# Antibody Fv variants against a Methanoculleus FeoA family protein

Target, a FeoA family protein from Methanoculleus: MQLTDLFPNERARVVAIEGGQCLCQHLALRGLAGGCTLTALSGRFGPVVVRISDETLVLGRGMARKIQVRKV

Starting Fv: VH: QVQLVQSGAEVKKPGASVKVSCKASGYTDTNVIMHWVRQAPGQGLEWMGWILAEYGLINYAQKVQGRVTMTADTSTSTAYMDLRSLRSDDTAVYYCARGNNDTPSMVWGQGTTVTVSS VL: DIVMTQTPLSLSVTPGQPASISCKSSQSLTDSNGNAEVYWYLQKPGQPPQLLIYELSNRASGVPDRFSGSGSGTDFTLKISRVEAEDVGIYYCMQAHDASITFGQGTKVEIK

The two are predicted to dock like this:
Amino acid sequence: MQLTDLFPNERARVVAIEGGQCLCQHLALRGLAGGCTLTALSGRFGPVVVRISDETLVLGRGMARKIQVRKV
Amino acid sequence: QVQLVQSGAEVKKPGASVKVSCKASGYTDTNVIMHWVRQAPGQGLEWMGWILAEYGLINYAQKVQGRVTMTADTSTSTAYMDLRSLRSDDTAVYYCARGNNDTPSMVWGQGTTVTVSS
Amino acid sequence: DIVMTQTPLSLSVTPGQPASISCKSSQSLTDSNGNAEVYWYLQKPGQPPQLLIYELSNRASGVPDRFSGSGSGTDFTLKISRVEAEDVGIYYCMQAHDASITFGQGTKVEIK
């Protein structure tokens, strides 16, 4: 499922990121990489807001659609 | 039923500030993104920014960056948009719009007319 | 910011006839599955905007099936299969692909 499909307070693990090595490295510096666990803070419309460990990330929905997750 | 009720019309002089309020009623959700959108007379919709108050997250449109402050009071379920250094081209109807956590729809306020004239 | 460009800006339609509104984005908005964060709103006179289409092609609750959305890449279309008197107003496309939202200029639809 895409990151954009999560409801608030749902937890998921990142399975894959659709993009070039530069995008994957940029997200990894923010703590978003394959195998990481995140919590959704936002709903079905507008920017995607997630918590990873002690950091909050804001993503445009276009970028969030490139992130494949599995609920945990 | 969810409703957003905005503060009344305002008339301001150039250089002044305006603070528009948007009170939510009928909501049970505490953490929802609130958007602000304006519409000048005879013109289209212009997004101004959004706020997710519980986490202190805000994004402003570039055109109003530096002149706008968006805040919220979760205890009263009220959002605020403060626009400073008003110009005549800030004359518009200002809408608040609340996202939903379960659906991709928004609930819109009735609009607040702000008129900036000398 | 992503620019959304609508054409036409005005449309006069005989009742019962189809209408088509185009929206072009300044960059590709479609994902690998062919979906996109493209939305269509109708603003009837004196009212706030109301949602018609979300996420490219999905009708919002209560929206008649005469409304349909489609598109890919940078090109997106709203179609009304048979225009009715209640469809009069200004139609906006909108992108939520970025964290910063932008609207098209609007298309005024009138009955002739």

The site comprised a target loop bearing Phe45 and Pro47, strands bearing Val49 and Val58, and a basic patch of Arg44, Arg61 and Arg65. Binder residues are marked VH or VL and unmarked residues are the target's, with each chain numbered sequentially. All structures and binding effects were computed, not measured, and may be mistaken. Each round edited the parent sequence, the best design so far.

## 1. VL Ala36→Leu / VL Glu55→Leu

VL Glu55 formed salt bridges with Arg44 and Arg65, while VL Ala36 had no stable contact. The variant was predicted to bind more weakly. VL Leu55 only grazed Arg65 and VL Leu36 remained unengaged, so lost charge pairing was the likely cause.

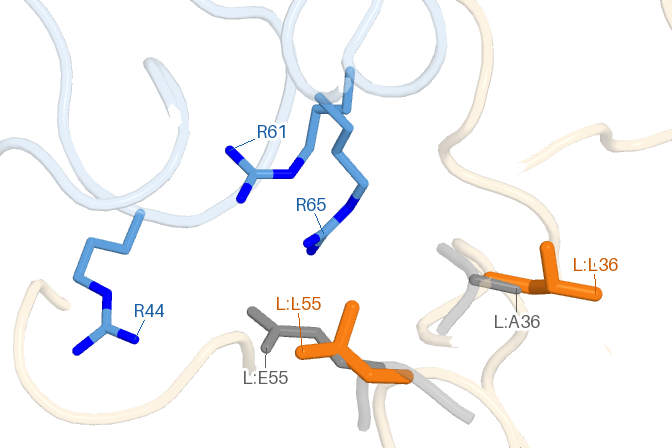
VL Glu55→Leu / VL Ala36→Leu with Arg44, Arg61 and Arg65, showing old side chains in gray, new in orange and target residues in blue. Only one of the repeated predictions is pictured each time, with dashes for its possible hydrogen bonds; the description keeps to bonds found in a majority of the models.

## 2. VH Asn101→Trp / VL Ala36→Gln

VH Asn101 rested against Pro8, and VL Ala36 made no lasting contact. This design was expected to be a much weaker binder. The tryptophan reached both Phe7 and Pro8 and the glutamine engaged nothing, leaving the drop unexplained.

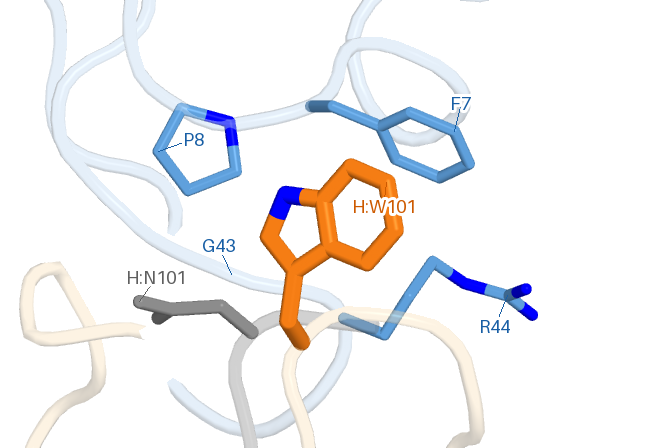
VH Asn101→Trp with Phe7, Pro8, Gly43 and Arg44.

## 3. VH Glu54→Leu / VH Asn100→Asp

VH Glu54 lacked a stable contact, and VH Asn100 brushed Arg44 and Phe45. Predicted binding was essentially unchanged, so the parent sequence stayed. The aspartate only grazed Arg44, apparently gaining little from its charge.

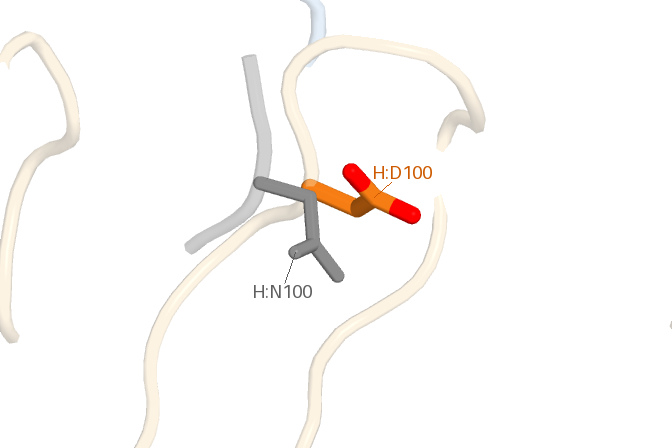
Close-up of VH Asn100→Asp.

## 4. VH Glu54→Lys / VH Asp102→Tyr

VH Asp102 lightly touched Arg44, and VH Glu54 was unengaged. The pair was expected to enhance affinity and was carried forward. VH Tyr102 packed against Phe7, and VH Asn101 gained a hydrogen bond to the Gly43 backbone. Aromatic packing plausibly contributed, although an effect of the noncontacting VH Lys54 could not be excluded.

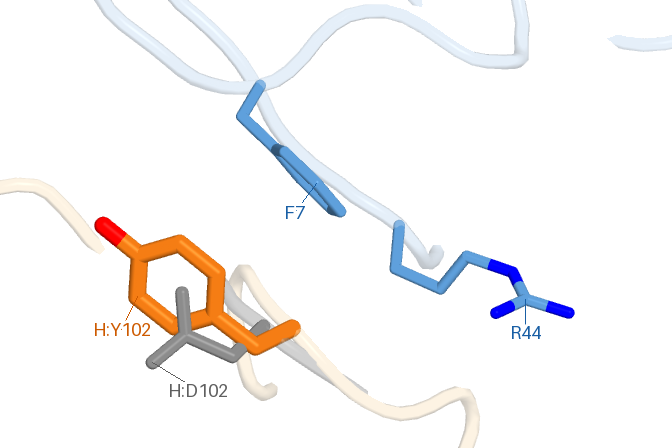
VH Asp102→Tyr with Phe7 and Arg44.

## 5. VH Asn101→Glu / VL His97→Tyr

VH Asn101 contacted Pro8, Gly43 and Arg44, while VL His97 made backbone hydrogen bonds with Arg61 and Gly62. Expected affinity hardly moved. VH Glu101 lost Gly43, but both positions kept their backbone-to-backbone bonds, which probably depended little on these side chains.

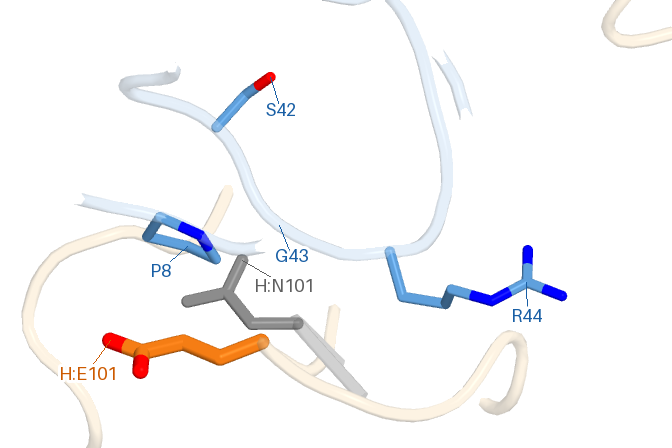
VH Asn101→Glu with Pro8, Gly43 and Arg44.

## 6. VH Pro104→Ser / VL Asn35→Phe / VL Glu55→Tyr / VL Asp98→Thr

VL Glu55 paired with Arg44 and Arg65, whereas the other three residues only skimmed the target. The result was a poorer predicted binder. VL Tyr55 hydrogen-bonded to Arg65, but both salt bridges were gone. As in round 1, the missing carboxylate was a likely cause, though it was not isolated.

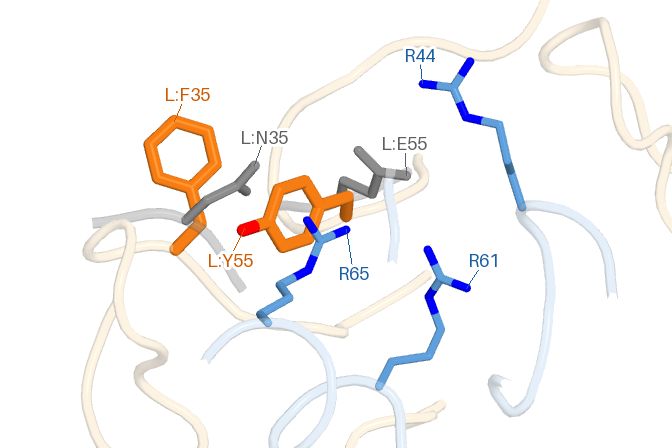
VL Glu55→Tyr / VL Asn35→Phe with Arg44, Arg61 and Arg65.

## 7. VH Tyr102→Arg / VL Asn35→Lys

VH Tyr102 lay against Phe7, and VL Asn35 grazed Arg65. These edits were expected to hurt binding. Both contacts persisted, but VH Asn101 lost its hydrogen bond to Gly43. Added positive charge may have suited this basic surface poorly.

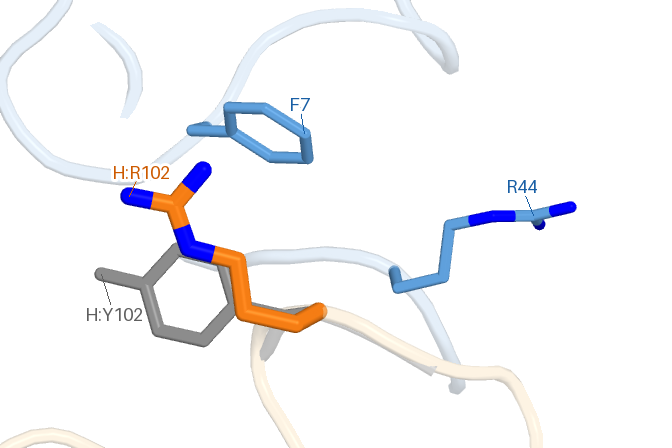
VH Tyr102→Arg with Phe7 and Arg44.

## 8. VH Gly99→Ser / VL Ala99→Val

VH Gly99 had no stable contact, and VL Ala99 brushed Pro47, Val58 and Gly60. The variant was predicted to bind more tightly and became the parent sequence. VL Val99 packed against Leu59 while VH Ser99 just reached Phe45, suggesting that the larger residues filled spare space.

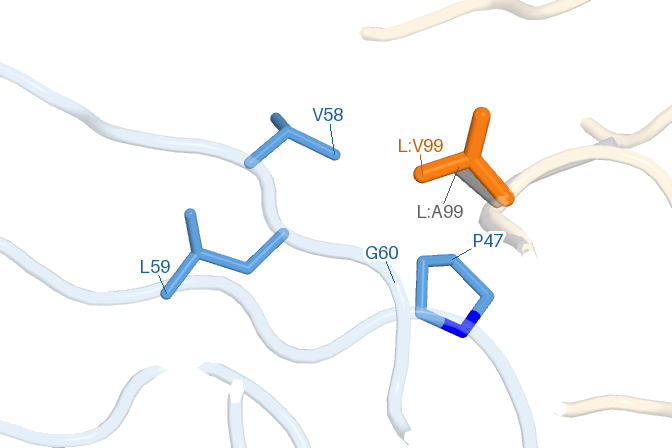
VL Ala99→Val with Pro47, Val58, Leu59 and Gly60.

## 9. VH Leu52→Phe / VH Asn100→Asp / VL Ser32→Met / VL Asn35→Pro

VL Ser32 hydrogen-bonded to Glu18. Only marginal contacts linked VH Leu52 to Val49, VH Asn100 to Arg44 and Phe45, and VL Asn35 to Arg65. The combination gave a better predicted binder and was kept.

VH Phe52 covered Leu41, Ser42 and Val49, while VL Met32 and VL Pro35 lay against Arg65. VL Asp31 switched its salt bridge from Arg65 to Lys66. Broader nonpolar packing was a plausible reason, but no single edit could be credited.

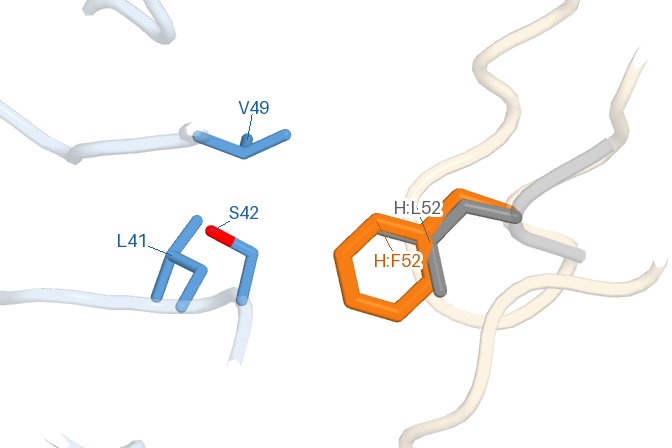
VH Leu52→Phe with Leu41, Ser42 and Val49.

## 10. VL Gly34→Ser / VL Tyr39→Ile

VL Gly34 skimmed Gln2 and Arg65, and VL Tyr39 packed against Phe45. A weaker binder was expected from this pair. VL Ser34 hydrogen-bonded to Gln2 and VL Ile39 still met Phe45, but VL Asp31 lost its salt bridge and VL Met32 its packing. A shifted loop or the missing aromatic ring could have been responsible.

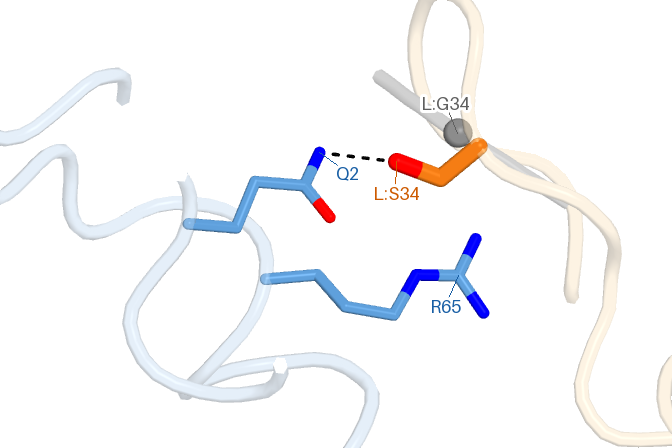
VL Gly34→Ser with Gln2 and Arg65.

## 11. VL Asn33→Arg / VL Glu37→Asp

VL Asn33 hydrogen-bonded to Gln2 and Glu18, and VL Glu37 formed salt bridges with Arg61 and Arg65. Predicted affinity stayed about level. The shorter acid kept both bridges, suggesting that charge mattered more than length. VL Arg33 paired with Glu18 without evident net benefit.

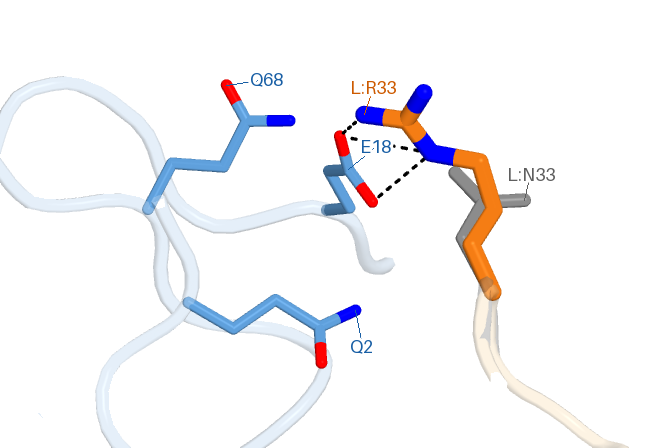
VL Asn33→Arg with Gln2, Glu18 and Gln68.

## 12. VH Asn31→Arg / VH Thr103→Glu

VH Asn31 hydrogen-bonded to the Leu41 backbone, and VH Thr103 brushed Arg44 and Phe45. The edits were expected neither to help nor to hurt. VH Arg31 traded that bond for packing on Pro8, perhaps an even exchange, and VH Glu103 remained peripheral.

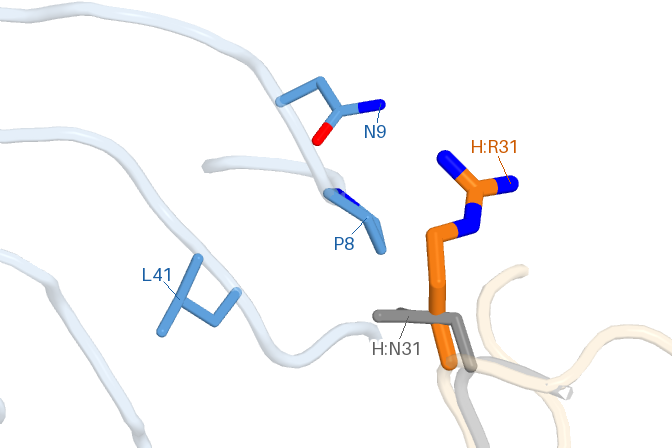
VH Asn31→Arg with Pro8, Asn9 and Leu41.

## 13. VH Thr103→Asp / VL Ile101→His

VL Ile101 sat against Phe45, which VH Thr103 only grazed. The variant was predicted to bind about as well as the parent sequence. Phe45 lost VL position 101 and several other partners but met VH Pro104, VL Tyr54 and VL Glu55, a repacking that may have compensated.

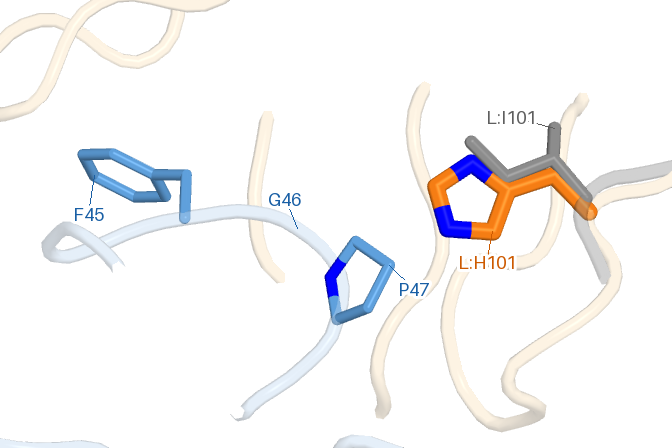
VL Ile101→His with Phe45, Gly46 and Pro47.

## 14. VH Asn31→Met / VH Trp50→Tyr / VH Phe52→Asn / VL Asp31→Asn

VH Trp50 covered Pro47 and Val58, and VH Phe52 covered Leu41, Ser42 and Val49. VH Asn31 bonded to Leu41, and VL Asp31 paired with Lys66. This set was expected to reduce affinity sharply. VH Tyr50 lost Val58, VH Asn52 scarcely reached Leu41, and the Lys66 salt bridge disappeared. Together these losses probably outweighed new packing by VH Met31.

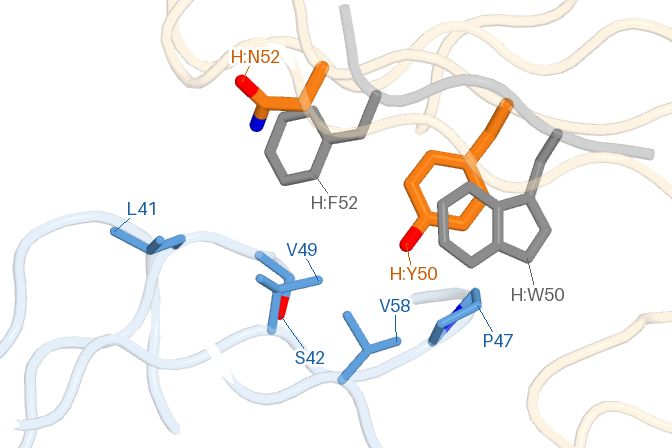
VH Trp50→Tyr / VH Phe52→Asn with Leu41, Pro47, Val49 and Val58.

## 15. VH Ser99→Ala / VL Met32→Ser

In this parent sequence VH Ser99 had no stable contact, and VL Met32 lay against Arg65 and Lys66. Little changed in predicted binding. VL Ser32 gave up that packing while VH Ala99 and VH His35 gained contact with Phe45, possibly offsetting the loss.

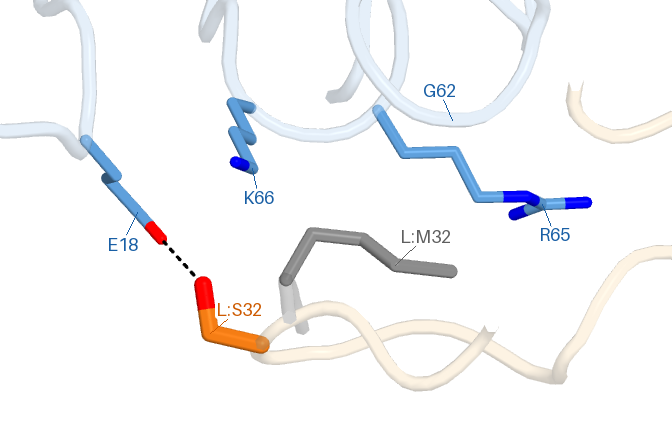
VL Met32→Ser with Glu18, Arg65 and Lys66.

## Final design and preferences of the site

The best design came from round 9: VH: QVQLVQSGAEVKKPGASVKVSCKASGYTDTNVIMHWVRQAPGQGLEWMGWIFAKYGLINYAQKVQGRVTMTADTSTSTAYMDLRSLRSDDTAVYYCARSDNYTPSMVWGQGTTVTVSS VL: DIVMTQTPLSLSVTPGQPASISCKSSQSLTDMNGPAEVYWYLQKPGQPPQLLIYELSNRASGVPDRFSGSGSGTDFTLKISRVEAEDVGIYYCMQAHDVSITFGQGTKVEIK

It carried the edits of rounds 4, 8 and 9 and was predicted to bind far more tightly than the starting Fv, with a confidently modelled interface.

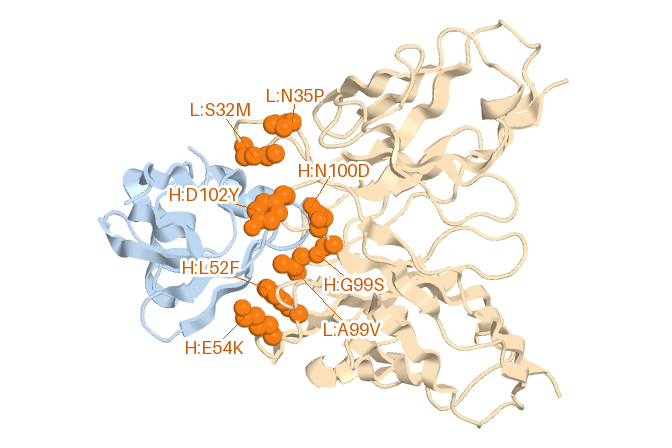
The final complex, with the target in pale blue, the binder in pale orange and side chains that differ from the start as orange spheres.

The predictions favored large aromatics at VH 50 and VH 52 over Leu41, Pro47, Val49 and Val58, tyrosine at VH 102 against Phe7, and valine at VL 99 against Leu59. Phe45 was surrounded by the largely hydrophobic VH Met106, VL Tyr39, VL Met94, VL Ala96 and VL Ile101, although another arrangement was tolerated. Opposite the basic residues, the favored designs kept acids at VL 31, VL 37 and VL 55, with either aspartate or glutamate serving at VL 37.

The predictions argued against uncharged residues at VL 55, smaller side chains at VH 50 and VH 52, and added positive charge at VH 102 and VL 35. They also disfavored the pairs VH Trp101 with VL Gln36, and VL Ser34 with VL Ile39. Because every round combined edits, preferences at individual positions remained inferences.